Mutating a nanobody against a bacterial PE family protein

The target is a bacterial PE family protein.

Target sequence: MFKIEGLEELQQELEEASNAMKGLDGTLGTVSFNPSDPASIEAAIAEFNRLIDERLGMYARNTLVAPLVDQMKEQYRAAILEQAAGARLKGDNG

Starting nanobody, numbered sequentially along the chain: EVQLVESGGGLVQAGGSLRLSCVASGIIVEDHDMAWYRQPPGNERDWVATIESNAALYADSVKGRFTVSRDNAKNTLYLQMNSLEPEDTATYYCWDENDRIWGQGTLVTVSS

This is the structural model for those sequences.
């Protein structure tokens, strides 16, 4: 009976990814910013990137977690920028 | 029909605390991105806080003083406001970002 060598490696990566998702159980943290100040917005994005890296940076070589980290960073960057735009437009931007 | 009803506003001395509630019907609060906005007298409506699935976002002006949270069993969004200042005087609105629906607002007046 032979083993497919890539299967064991994939199983290890899936187990690591599952452990990474347990580390995200609950809130990643909080970020505050001045939605009218571009420097504050950039600082908030950078701070959120650091929070993600602190929670998930140990999984940086995992091929399943690395793209998730990138996706999370982009999702929260967009959320910060959206709130900055919405705050200036007074919620009447339907 | 989606409805959001805010309550908990009132008159409070500077340095005091209030907790605002936003009871939702027609949606499940846990499944939506929800926010608090406020409109000071004679001014435009400003963003205060947003609660998303894994994070909370706050305007710098309320940093460390306000906390947004939710109680999924009661389908309710909360805003805990501590260390209130006269500049926090405003009508506070609950906002459902997914449906783009406002509540009716609750007035908070902070006296010096």
């Amino acid at each position: 009976m032979f083993k497919i060598e890539g299967l064991e490696e994939l199983q290890q990566e899936l187990e690591e990814a599952s452990n990474a998702m347990k580390g995200l159980d609950g809130t990643l943290g909080t970020v505050s910013f001045n939605p009218s100040d571009p420097a504050s917005i950039e600082a908030a994005i950078a701070e959120f990137n650091r929070l993600i890296d602190e929670r998930l940076g140990m999984y940086a070589r995992n091929t399943l977690v690395a793209p998730l980290v990138d996706q999370m960073k982009e999702q929260y960057r967009a959320a910060i920028l959206e709130q900055a735009a919405g705050a200036r437009l007074k919620g009447d931007n339907g | 029909e989606v409805q959001l009803v805010e309550s908990g506003g009132g008159l409070v001395q500077a340095g005091g605390s209030l907790r605002l509630s936003c009871v939702a019907s027609g949606i499940i609060v846990e499944d939506h991105d929800m926010a608090w906005y406020r409109q000071p007298p004679g001014n435009e409506r400003d963003w205060v806080a947003t609660i998303e699935s894994n994070a909370a976002l706050y305007a710098d002006s309320v940093k460390g003083r306000f906390t947004v949270s939710r109680d999924n069993a009661k389908n309710t969004l909360y805003l805990q406001m501590n260390s209130l200042e006269p500049e926090d005087t405003a009508t506070y609105y609950c906002w459902d970002e997914n449906d783009r629906i406002w509540g009716q607002g609750t007035l908070v007046t902070v006296s010096s």

Nothing here was measured: every structure and every effect on binding is a computed prediction.

The first candidate carries L57W in the binder's CDR2, where Leu57 rests against Ala79 and Ile80 of a target helix. On this prediction, L57W would make binding weaker than in the starting design, which remains the reference. The variant has no reliable pose, but the bulky indole may not fit against the helix.

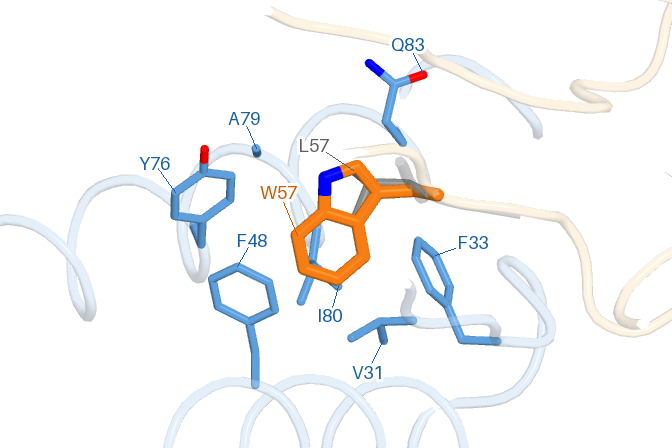
L57W overlaid on the reference pose near target Ala79 and Ile80, with the old side chain gray, the new one orange and target residues blue. Here and below, any dashes link polar atoms that lie close in one sampled model; the text follows the consensus of the predictions, so the two can differ.

The binder is next altered by Y58W. Tyr58 touches target Thr30 and Ser32, and its backbone hydrogen-bonds to that of Val31 and Phe33 in the same target strand. The predicted grip is loosened. No dependable pose emerges, and tryptophan may be too large to lie along this strand.

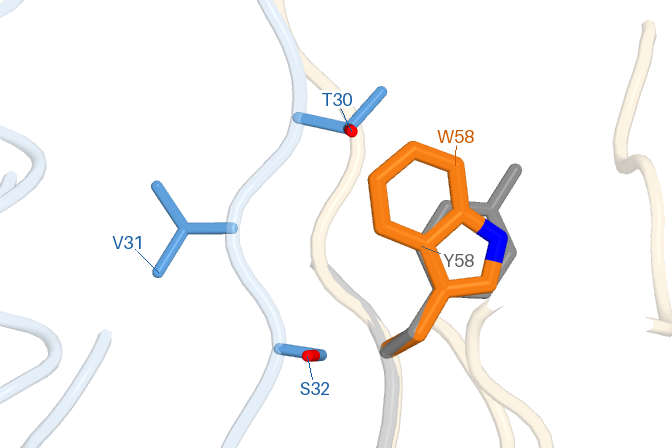
Y58W overlaid on the reference pose beside target Thr30, Val31 and Ser32.

N54R replaces a CDR2 asparagine that hydrogen-bonds with the target loop at Gly26, Thr27 and Leu28 and leans on Leu28. The predicted affinity improves, and this candidate becomes the reference. Arg54 keeps only the Leu28 contacts. Elsewhere, binder Tyr37 and Leu57 now reach target Lys90 and Gln83, respectively, while binder Trp47 loses its hydrogen bond to Gln83. Arg54 forms no salt bridge, so the gain may reflect a resettling of the interface around a longer side chain.

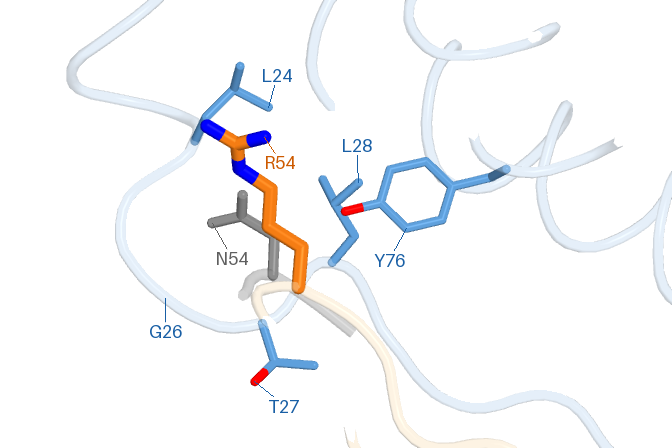
N54R with target Leu24, Gly26, Thr27, Leu28 and Tyr76.

A56D puts an acid in CDR2, where Ala56 pairs its backbone with target Gly29 and Val31 and touches Thr30. The variant is predicted to bind about as well as the reference and is not kept. Aspartate preserves those contacts, and binder Arg54 gains one with target Leu24. Backbone pairing probably leaves this side chain some freedom.

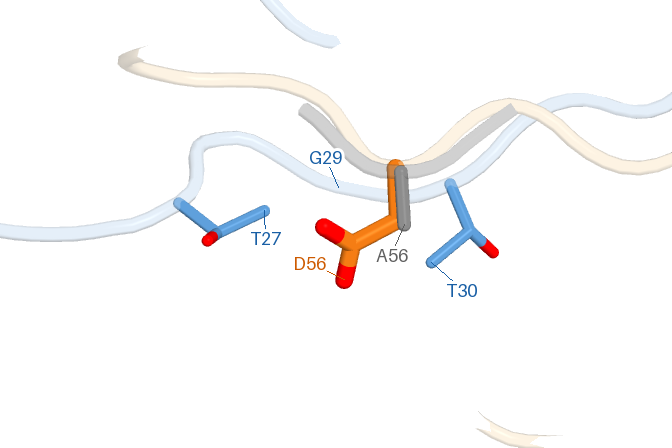
A56D with target Thr27, Gly29 and Thr30.

R54V and L57K come together. In the reference, Arg54 holds target Leu28, and Leu57 lies against target Phe33 and Gln83. The variant's affinity is estimated to be far lower, and it cannot be placed with confidence. Burying a lysine's charge could be costly, as could shortening residue 54, but the effects cannot be separated.

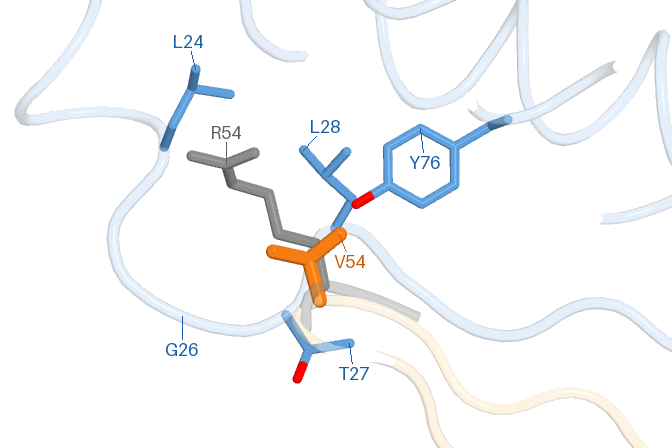
R54V overlaid on the reference pose near target Leu24, Leu28 and Tyr76.

L57R changes the same leucine, while R100L removes a CDR3 arginine that forms a salt bridge with target Asp92. The pair is expected to lower affinity sharply. Again the pose is uncertain. A charge beside target Phe33 is a plausible cause, though the lost salt bridge could contribute.

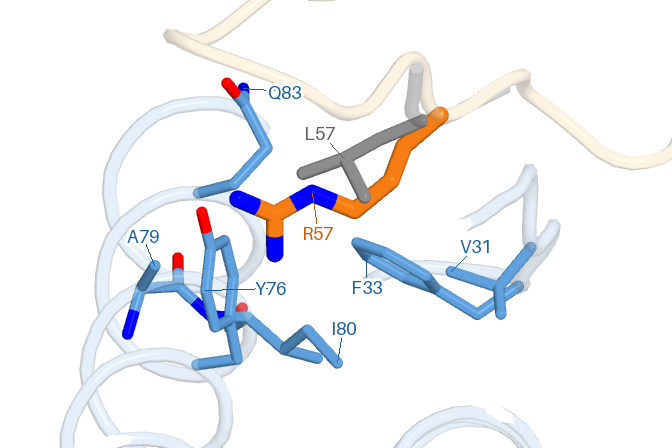
L57R overlaid on the reference pose near target Phe33, Ile80 and Gln83.

A55V enlarges a CDR2 alanine that sits against the rings of target Phe48 and Tyr76. As modelled, it would make binding weaker. Valine touches the same two residues, so the contacts do not explain the loss. Its branch close to the backbone may be awkward here.

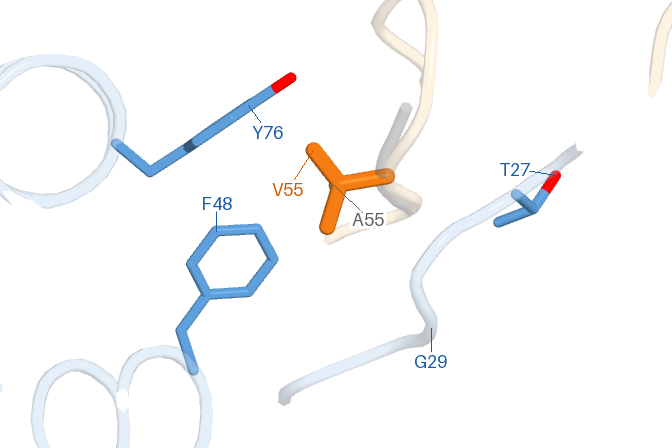
A55V with target Phe48 and Tyr76.

T50H and R100H alter the binder at two sites. Thr50 in CDR2 touches and hydrogen-bonds to target Gln83, and Arg100 pairs with target Asp92. The computed grip is greatly loosened, with no trustworthy pose. A histidine ring may crowd Gln83, although neither mutation is tested alone.

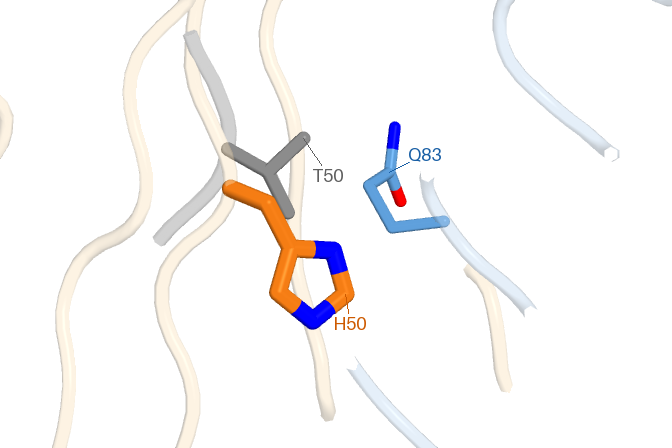
T50H with target Gln83.

R100E by itself reverses the charge facing target Asp92. The predicted affinity holds steady, and the reference is unchanged. Glu100 makes no lasting target contact, while binder Arg54 picks up target Leu24. The salt bridge thus seems dispensable, which points to L57R and T50H as the likelier causes of the earlier paired losses.

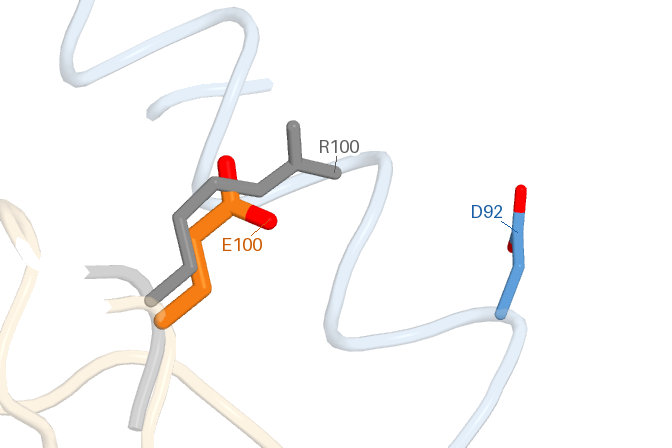
R100E with target Asp92.

A55L returns to the alanine against target Phe48 and Tyr76. This variant is modelled to bind about as well as the reference and is not carried forward. Leucine keeps both contacts and adds target Thr30, Val31 and Ile80, so touching more residues need not help. Its tolerance suggests that valine's difficulty is shape more than size.

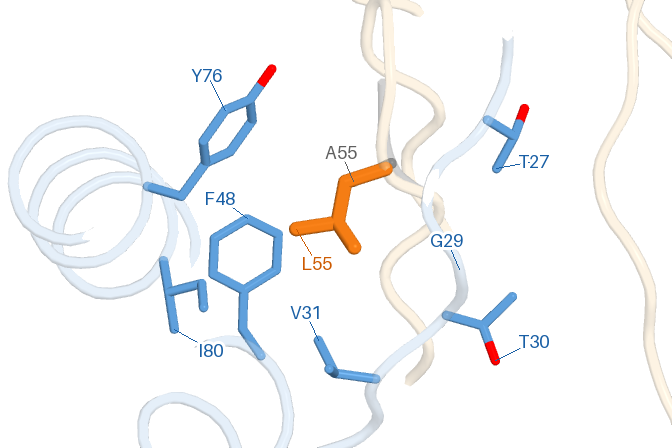
A55L with target Thr30, Val31, Phe48, Tyr76 and Ile80.

R54L and Y58F remove the charge beside target Leu28 and the hydroxyl from the ring over target Thr30 and Ser32. Affinity is estimated to be close to that of the reference, which stays. Both positions keep their contacts, and the Leu54 backbone adds hydrogen bonds to target Thr27 and Tyr76. Binder Leu57 gains target Phe48, but contacts with target Lys90 and Ala87 are lost, as is binder Thr50's hydrogen bond to Gln83. Neither the charge nor the hydroxyl appears essential.

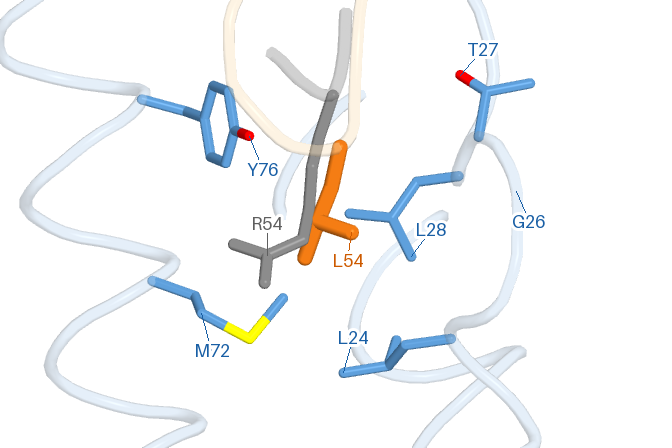
R54L with target Thr27, Leu28 and Tyr76.

A56I is combined with W95Q. Ala56 lies along target Gly29 to Val31, and Trp95 in CDR3 touches target Asp92. Together they are expected to raise affinity greatly, and both enter the reference alongside N54R. Ile56 keeps the backbone pairing and touches target Thr27 as well as Thr30, while Gln95 only grazes target Gly91. Binder Arg54 gains target Leu24, and binder Glu97 hydrogen-bonds to target Gln83. Isoleucine favors strand geometry, and glutamine may suit the polar target loop, but neither can be credited alone.

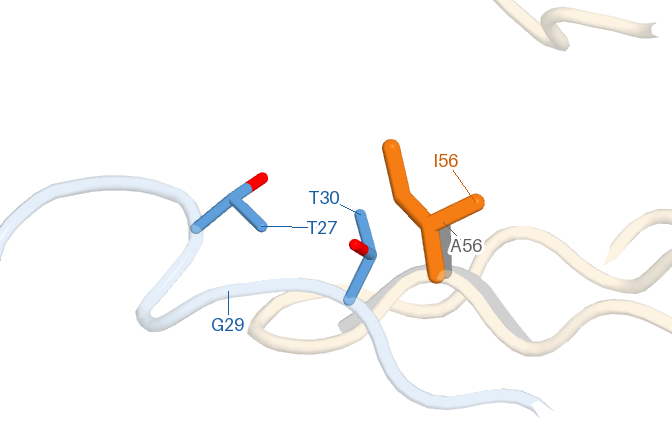
A56I with target Thr27, Gly29 and Thr30.

L57P places proline where leucine meets target Phe33 and Gln83. By this prediction, binding would be much weaker, and no reliable pose is found. Proline restricts the backbone and may distort the pairing that binder residues 56 and 58 make on either side.

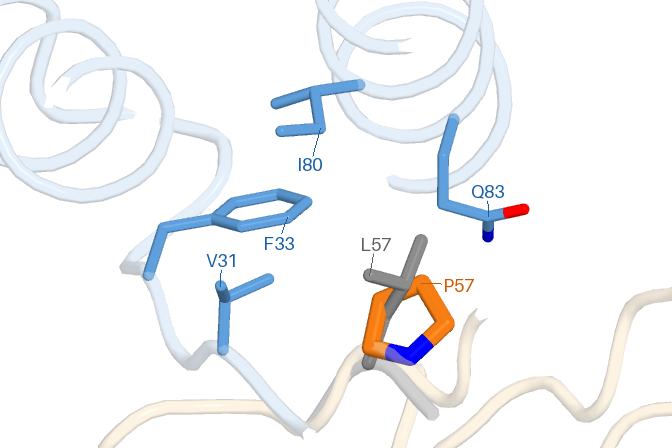
L57P overlaid on the reference pose near target Val31, Phe33, Ile80 and Gln83.

The binder is trimmed by R54A. Arg54 now touches target Leu24, Leu28 and Tyr76 and hydrogen-bonds to the backbones of both leucines. The modelled grip becomes much looser. Alanine retains Leu28 and Tyr76, adding a backbone hydrogen bond to the latter, but loses Leu24. Binder Asp60 also loses a hydrogen bond to target Ser40. Given the earlier tolerance of leucine, reach probably matters more than charge.

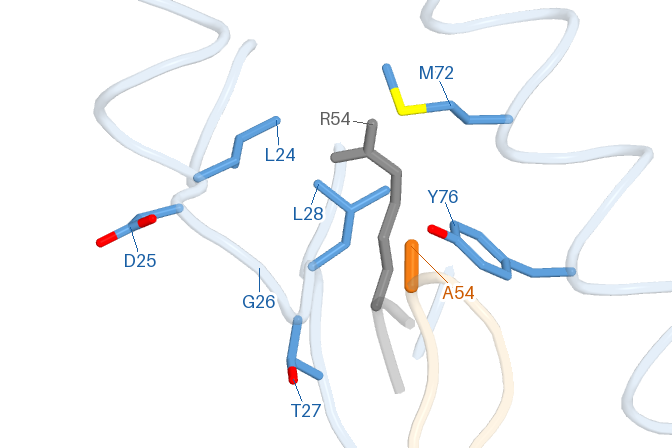
R54A with target Leu24, Leu28 and Tyr76.

T50S and E97T change two binder residues, in CDR2 and CDR3, that both hydrogen-bond to target Gln83. The computed affinity declines steeply. Ser50 only brushes Gln83, and Thr97 has no stable partner. Binder Tyr37 bonds to Gln83 instead, but binder Ile56, Leu57 and Asp60 each lose a target contact. The original arrangement around Gln83 seems hard to replace, though each mutation's share is unknown.

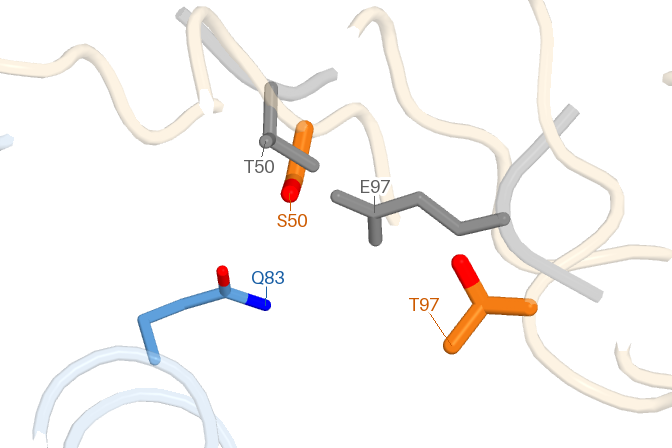
T50S and E97T with target Gln83.

Y58V removes the ring from a residue that touches target Thr30 and pairs with the backbone of Val31 and Phe33. The variant is predicted to bind the target better and becomes the reference. Val58 makes the same contacts, so they do not explain the gain. Valine's preference for strands may steady the pairing.

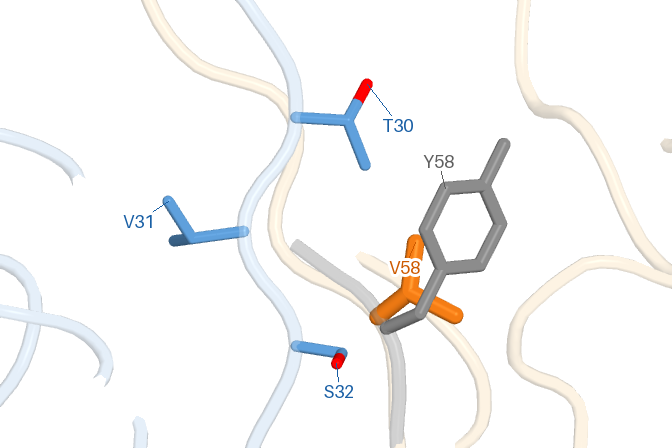
Y58V with target Thr30, Val31 and Ser32.

A55G deletes the methyl group that meets target Phe48 and Tyr76. Affinity is estimated to be far lower than that of the reference. Gly55 makes only a backbone hydrogen bond to Tyr76. Binder Glu52 and Leu57 find new contacts, but binder Tyr37 and Arg45 lose contacts with the target loop around Lys90. Glycine probably leaves a gap and makes the backbone too flexible.

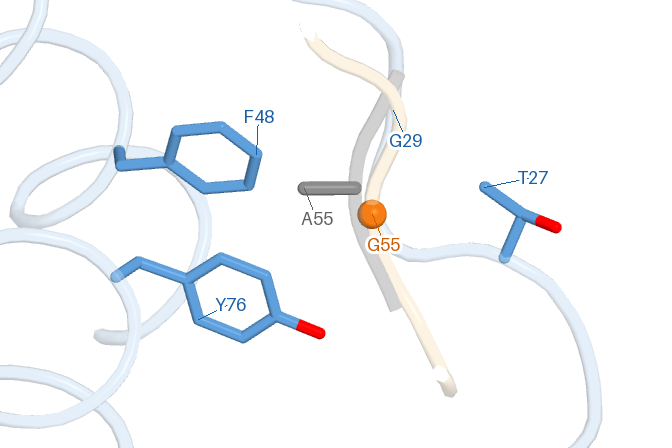
A55G with target Phe48 and Tyr76.

The best design carries N54R, A56I, Y58V and W95Q. It has a confidently modelled interface and is predicted to bind far better than the starting nanobody.

Final sequence: EVQLVESGGGLVQAGGSLRLSCVASGIIVEDHDMAWYRQPPGNERDWVATIESRAILVADSVKGRFTVSRDNAKNTLYLQMNSLEPEDTATYYCQDENDRIWGQGTLVTVSS

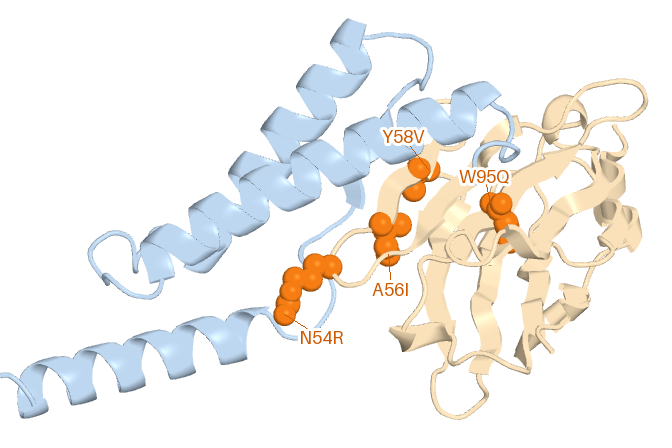
The final complex, with the target pale blue, the binder pale orange and the mutated side chains as orange spheres.

The predictions favor a binder whose residues 54, 56, 58 and 60 pair backbone to backbone with the target between Leu28 and Phe33. Strand-forming side chains suit this stretch: valine at 58 and possibly isoleucine at 56, which is tested only with Gln95. Position 54 favors a long side chain, with arginine reaching target Leu24. Position 55 takes alanine or leucine against target Phe48 and Tyr76, and 57 is best left as leucine. Binder Thr50 and Glu97 are worth keeping as polar partners for target Gln83, whereas the Arg100 salt bridge appears optional. The framework adds contacts not probed by mutation, including Trp47 against target Phe33 and Pro35, and Tyr37 against target Lys90.

The same predictions argue against alanine at 54, glycine or valine at 55, tryptophan or proline at 57, and tryptophan at 58. On the less certain evidence of paired mutations, they also disfavor a positive charge at 57 and histidine at 50.